Q: What surface does this nanobody have to cover on transcription elongation factor GreA from Verrucomicrobia bacterium ADurb.Bin122?

Target sequence: MLHIPAEDYEKLRLLASAAANTTGSARQRIQALRDELDKALVLPRESLPSGVVMLGSSVTVLDLDLDEKECYTLALPQHADIDQQRISVLSPLGTALIGYREGDELTWPTPGGQRHLKIVKVVNSAA

Starting nanobody: QVQLQESGGGLVQPGGSLRLSCAASGLTFSTYDLSWYRQAPGKERELVATTFAGSTRTQYADSVKGRFTISRDNAKNTVSLQMNSLKPEDTAVYYCNLVNIFGSASSEYWGQGTQVTVSS

Structure prediction before any mutation:
Amino acid sequence: MLHIPAEDYEKLRLLASAAANTTGSARQRIQALRDELDKALVLPRESLPSGVVMLGSSVTVLDLDLDEKECYTLALPQHADIDQQRISVLSPLGTALIGYREGDELTWPTPGGQRHLKIVKVVNSAA
Amino acid sequence: QVQLQESGGGLVQPGGSLRLSCAASGLTFSTYDLSWYRQAPGKERELVATTFAGSTRTQYADSVKGRFTISRDNAKNTVSLQMNSLKPEDTAVYYCNLVNIFGSASSEYWGQGTQVTVSS
Repeated sequence: MLHIPAEDYEKLRLLASAAANTTGSARQRIQALRDELDKALVLPRESLPSGVVMLGSSVTVLDLDLDEKECYTLALPQHADIDQQRISVLSPLGTALIGYREGDELTWPTPGGQRHLKIVKVVNSAA
Repeated sequence: QVQLQESGGGLVQPGGSLRLSCAASGLTFSTYDLSWYRQAPGKERELVATTFAGSTRTQYADSVKGRFTISRDNAKNTVSLQMNSLKPEDTAVYYCNLVNIFGSASSEYWGQGTQVTVSS
């Protein structure tokens, strides 16, 4: 069960709705995000477990197949800049991480194959 | 603008080898998952191999494991598929596919395809 703050849920719903007209694998990814949002447990921010990945989070991700770590910040699409390690919340990786918690492992299907990730660290700003 | 150039297809006898290449311009190659797909006549397009953005991980269809090797060169914006021990069943049009894993939701590109024919 994914846990999402109410304000992030609303923002993600709006972003996913605005992106619904994309084509190809992006369309499938946006629909998968919408499906996950429909199943999510939406809570007030103060009621969330610590370490939940949300918009603005700095997330350290371990690739379990290669034992390699990378750190990313989840941002709105217009603020994404991979040179600053900011990824769009609507990117393939961003959509896979939203709502998971520090310590979670995920198997994430992509068009090119499955990725096996562990969320090692989540740093959130005070709400 | 993004441009893709595929090369390396052709006719080869069973047991032979070919090396496919896909060169891209107009994009930052390192942010893309890079894949080769193939489509034989009368069949659906199938995934053959992937090299993942942000890692050295690769994945292969079971039918090609041990015979095919995918590689990427981010500095040259190329992805290659070395195909060894080719079988008639490998006959297909091969396509390179690029999916931006880190950017906004609109960036997927397909090559025009290159024919590989394995026949005696």

A: It is a patch of strands, loops and short helical stretches, with both nonpolar and charged side chains. All structures and outcomes here are computational predictions, with no experimental measurement behind them. Residues are numbered sequentially along each chain, without an antibody numbering scheme. Each design is compared with the template, the best sequence so far.

Q: What does F102L, in the binder's CDR3, do to the starting sequence?

A: It underperforms in silico. Leucine is smaller than phenylalanine and still hydrophobic, but neither sequence is placed reliably on the target, so contacts cannot explain the difference. The mutation is dropped.

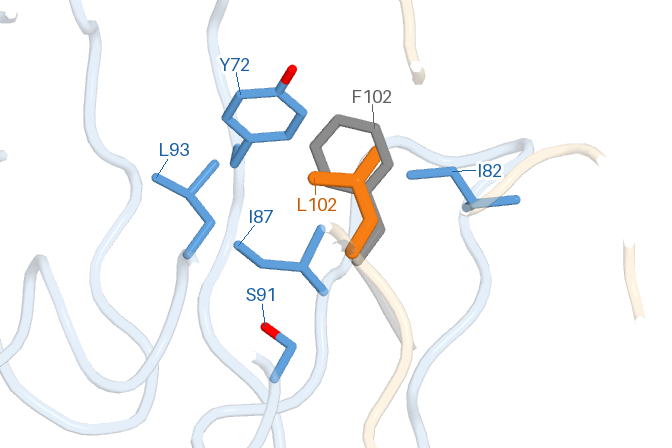
F102L is shown near target Y72, I82, I87 and L93, with the old side chain gray, the new one orange and target residues blue. The close-ups each come from a single predicted structure, whose polar contacts are dashed; the description keeps to bonds found in a majority of the models.

Q: And V99F, in the same loop?

A: This design is far superior by the score and becomes the template. With valine the binding mode is uncertain; with phenylalanine a defined complex appears, the ring resting against target P92, T110 and P111. Aromatic rings pair well with prolines, and the larger side chain probably spans a gap that valine cannot.

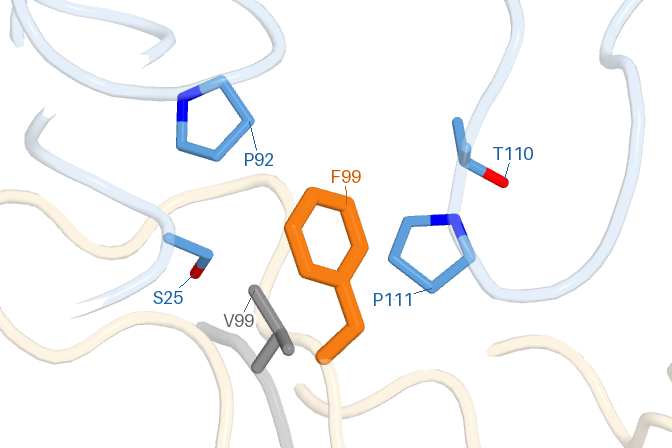
V99F is shown with target S25, P92, T110 and P111.

Q: How about S35N in CDR1 with N100R, F102W and E108R in CDR3?

A: The design underperforms badly in silico, and its placement becomes uncertain. In the template, binder S35 grazes target P111 and G112, and binder N100 grazes P92. Binder F102 nestles among target Y72, I82, I87 and L93, while binder E108 hydrogen-bonds to S25 and lies against P111. Added bulk or the charge reversal could be responsible, but the mutations cannot be separated.

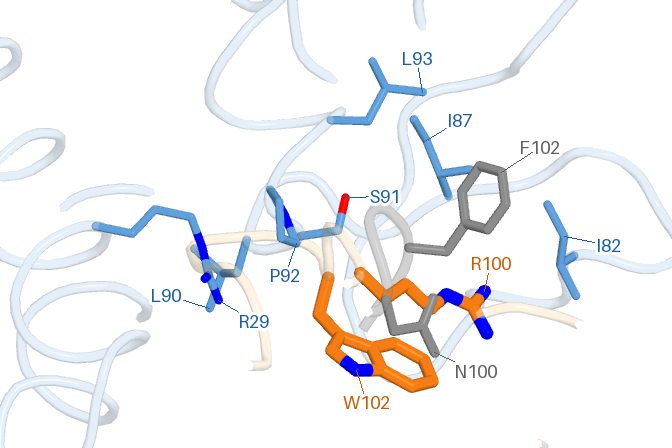
F102W and N100R are overlaid on the earlier pose, near target R29, I82, I87, P92 and L93.

Q: What comes of F52Q in CDR2, plus F99M, F102V and A105H?

A: The result is far inferior by the score, with no dependable complex. Binder F52 loses the ring that lies against target G112 and R115, and the rings at 99 and 102 go too. That loss of aromatic surface seems a likelier cause than replacing A105, which only brushes target T22, A26 and R29.

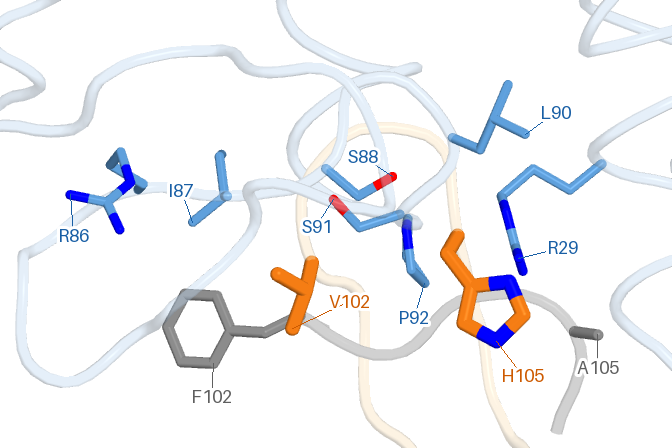
F102V and A105H are overlaid on the earlier pose, near target R29, I87, S88 and L90.

Q: What if S35T is paired with F99V?

A: In silico, the pair underperforms by a wide margin. Threonine adds just a methyl group near target P111 and G112, whereas valine removes the ring beside P92, T110 and P111. The binding mode is unresolved again, as in the starting sequence, which points to position 99.

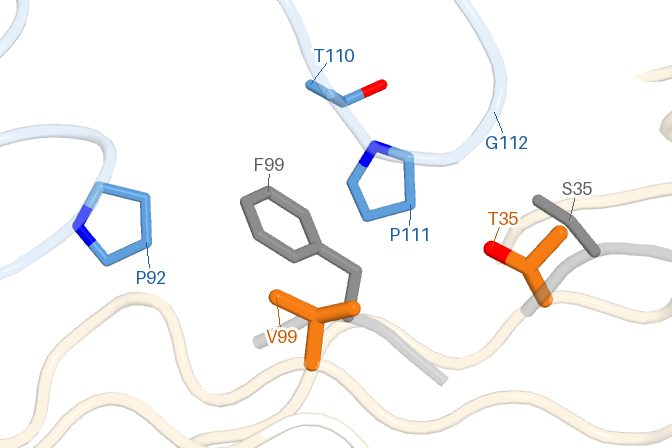
F99V and S35T are shown with target P92, T110, P111 and G112.

Q: How do F52S, S55K and R57I in CDR2 fare alongside G103L?

A: They are far inferior by the score, and the binder has no settled position. The design gives up the ring at 52 and binder R57, which forms a salt bridge with target D65 and leans on L66. It also enlarges binder S55, near target L66 and E68, and G103, near R29 and L90 to P92. Any of these could contribute.

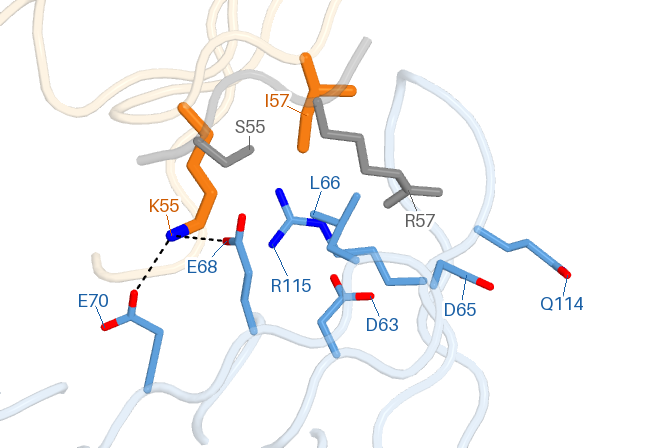
R57I and S55K are shown near target D65, L66, E68 and R115.

Q: And just F52L with R57P?

A: This design underperforms heavily in silico, leaving no trustworthy pose. Leucine lacks the flat face that binder F52 offers target G112 and R115. Proline cannot form the salt bridge to target D65 and may distort CDR2.

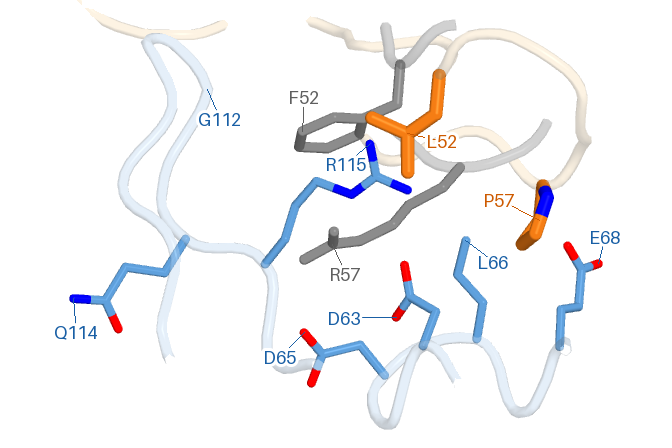
R57P and F52L are shown near target D65, L66, G112 and R115.

Q: What happens with T56S in CDR2 and F99E?

A: By the score it is far inferior, and the binder docks differently. Position 56 makes no lasting contact with either side chain. Binder E99 leaves the P92, T110 and P111 patch to sit against target S25 and hydrogen-bond to its backbone. A carboxylate is probably a poor match for that largely nonpolar patch.

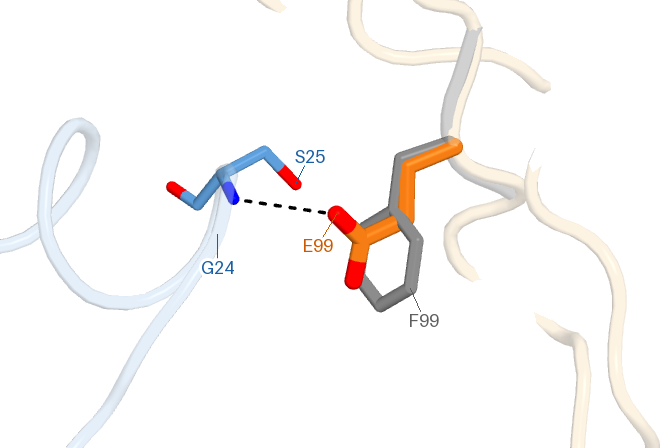
F99E is shown near target G24 and S25, with the old binder overlaid on the new pose.

Q: What about F52Y, R57K, I101P and F102L together?

A: The combination outperforms the template in silico and replaces it. Binder Y52 keeps the contact with target R115, reaches L66 and hydrogen-bonds to the G112 backbone. Binder K57 stays against L66 without arginine's salt bridge to D65, and binder S55 gains a hydrogen bond to target E68.

In CDR3, P101 retains isoleucine's backbone hydrogen bond with target L93 and its contact with W108, though it no longer packs against L93 or R115. Binder L102 occupies the same hydrophobic pocket as phenylalanine. The new hydrogen bonds or a stiffer loop may help, but no mutation can be credited alone.

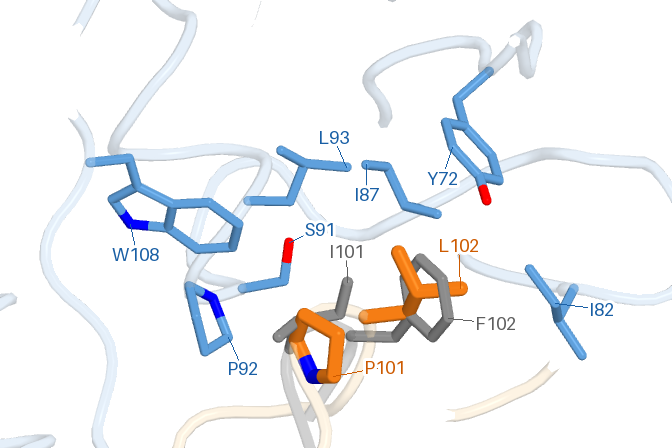
F102L and I101P are shown with target Y72, I82, I87, L93 and W108.

Q: Does G54N in CDR2, with A105D, change anything?

A: The design is about level by the score, so the template stays. Binder N54 skims target E70 as well as E68, which glycine already grazes, and D105 loses alanine's faint contact with T22 and A26. Binder S55 trades its hydrogen bond to E68 for simple contact, apparently at little cost.

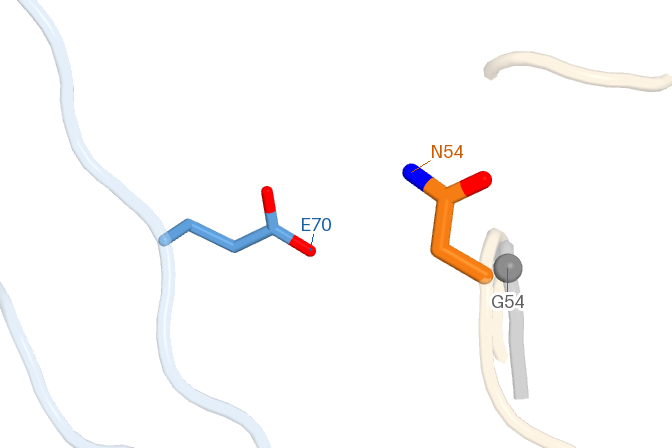
G54N is shown with target E70.

Q: And A105D with L34A in CDR1?

A: In silico it performs much like the template and is not kept. Binder position 34 has no persistent target contact before or after, and D105 again has none. Both seem peripheral to the interface.

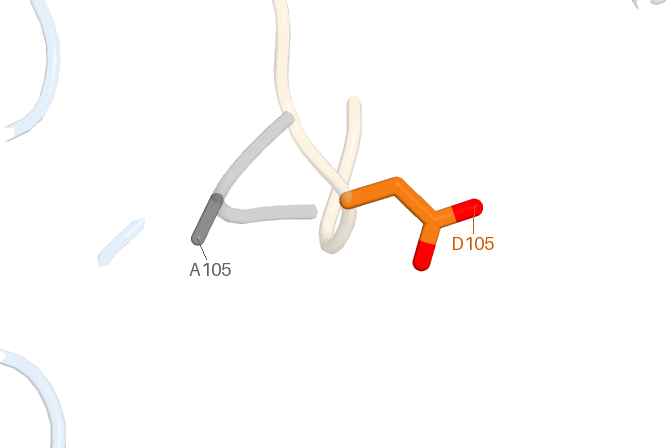
A105D is shown with the old binder overlaid on the new pose and no target residue close enough to draw.

Q: Where do S35Y and Y52G lead?

A: They lead to a far inferior design by the score, with no reliable docking. Glycine strips away the ring against target L66 and R115, along with the likely donor to the G112 backbone. Tyrosine at 35 may also crowd target P111 and G112, which serine only brushes.

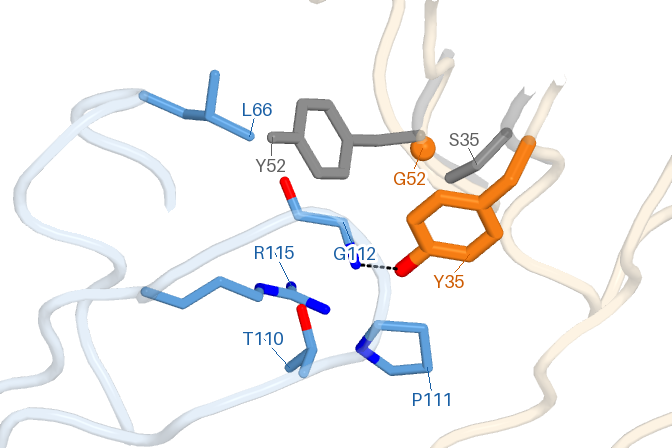
Y52G and S35Y are shown near target L66, P111, G112 and R115.

Q: How does D33N in CDR1 do with L102Y, G103Q and A105V?

A: It underperforms in silico. Neutral N33 loses the binder's salt bridge to target R115, and V105 loses alanine's light contacts. Binder Y102 keeps the pocket and adds a hydrogen bond to target Y72, while Q103 only grazes R29, S91 and P92. Elsewhere, binder F99 reaches target W108, P101 makes a backbone hydrogen bond to S91, and S104 meets L90. The lost charge pair, or a hydroxyl in a hydrophobic pocket, may outweigh those gains.

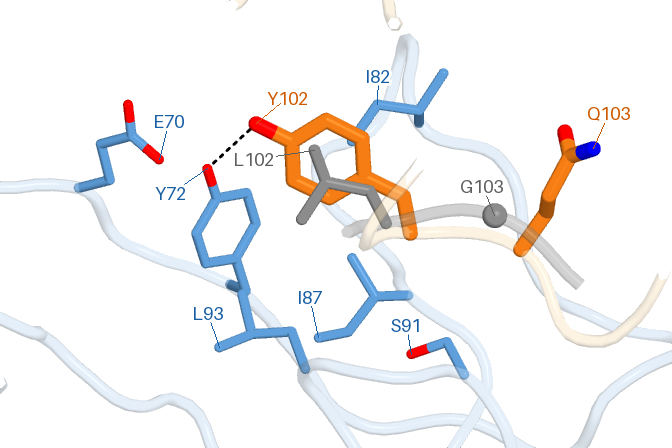
L102Y and G103Q are shown near target Y72, I82, I87, S91 and L93.

Q: What of Q59S in CDR2 and S104N in CDR3?

A: The score rates it roughly equal, and the template stands. Binder S59 still skims target G112 but no longer G113. Binder N104 hydrogen-bonds to target S88, where serine only grazes R29, yet the extra bond brings no clear net gain.

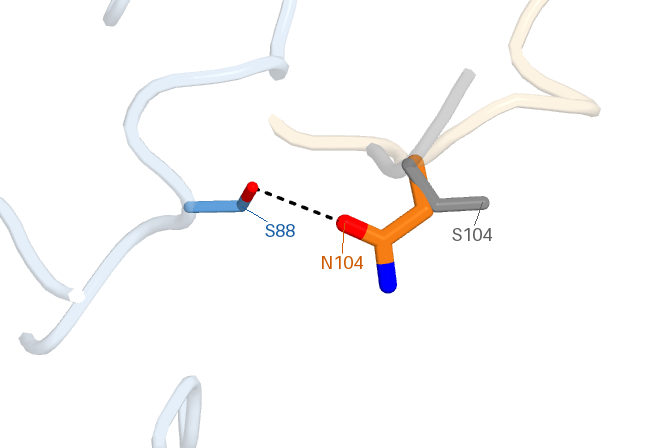
S104N is shown with target S88.

Q: And K57Y, L102Y, G103L and S104P?

A: That set is inferior by the score. Binder Y57 rests on target L66 as lysine does, Y102 again hydrogen-bonds to Y72, and L103 makes only glancing contact. Binder P104 lies against target S88 and L90, with a backbone hydrogen bond to R29. The contacts do not explain the decline, although tyrosine at 102 is shared with an earlier underperforming design.

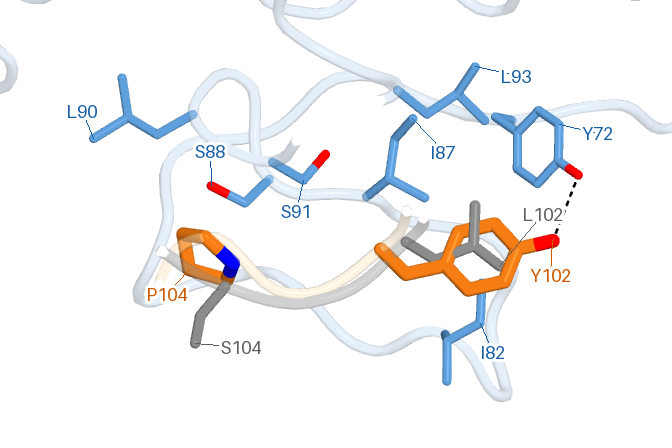
L102Y and S104P are shown near target Y72, I87, S88, L90 and L93.

Q: What do N97Q and L102N do in CDR3?

A: Together they underperform in silico. Binder Q97 sits more firmly on target P111 than asparagine does, and F99 gains target W108. Binder N102, however, keeps only I82 and I87, losing Y72 and L93. A polar amide probably suits this pocket less well than leucine.

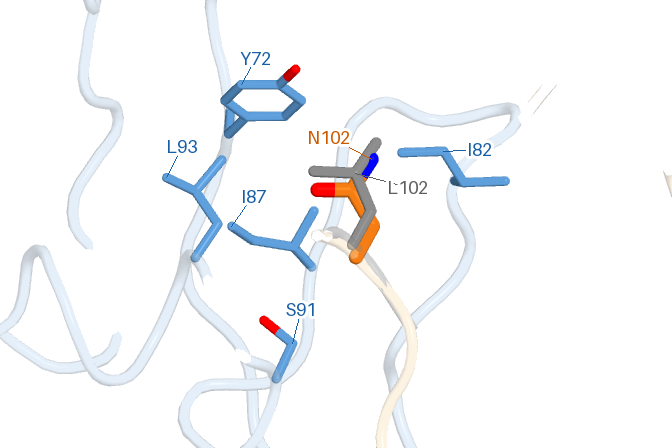
L102N is shown with target Y72, I82, I87 and L93.

Q: How does G54R with G103L turn out?

A: It outperforms the template in silico, and both mutations are kept. Where glycine only grazes target E68, binder R54 lies along E70 and forms a salt bridge with it. Binder L103, like glycine, just brushes target S91 and P92, but neighboring S104 now hydrogen-bonds to S88 and the S91 backbone. Binder S55 exchanges its hydrogen bond to E68 for contact with L66. The charge pair is a plausible contributor, though neither mutation is isolated.

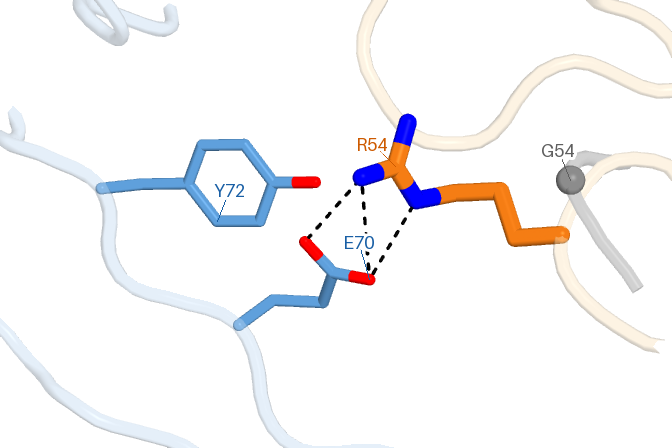
G54R is shown with target E70 and Y72.

Q: Which design is best overall?

A: That last one, carrying F52Y, G54R, R57K, V99F, I101P, F102L and G103L. It is far superior to the start by the score, and its interface is predicted with confidence.

Final nanobody: QVQLQESGGGLVQPGGSLRLSCAASGLTFSTYDLSWYRQAPGKERELVATTYARSTKTQYADSVKGRFTISRDNAKNTVSLQMNSLKPEDTAVYYCNLFNPLLSASSEYWGQGTQVTVSS

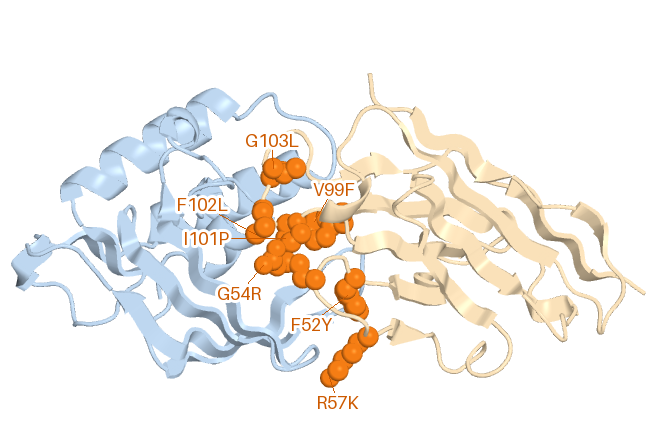
The final complex is shown with the target pale blue, the binder pale orange and side chains that differ from the start as orange spheres.

Q: What does this target want from a binder?

A: The predictions favor, most clearly, an aromatic ring at binder position 99 against target P92, T110 and P111. They also favor a ring at 52, with tyrosine contacting target L66 and R115 and bonding to the G112 backbone. Position 102 suits leucine or phenylalanine in the pocket of target Y72, I82, I87 and L93, while P101 rests on W108 and pairs with the L93 backbone.

Around that core, the favored design has R54 facing target E70, S55 and K57 against L66, S104 bonding to S88 and S91, S107 on P92, and E108 bonding to S25. Binder Y37, in the framework, and T50 hydrogen-bond to the backbone of target P111 and G112, respectively.

The predictions argue against losing the rings at 52 or 99 and, less firmly because those mutations come in groups, against polar groups at 102, bulk at 35 and neutralizing binder D33. Positions 34, 59 and 105 appear tolerant of modest changes, and an extra hydrogen bond does not guarantee stronger predicted binding.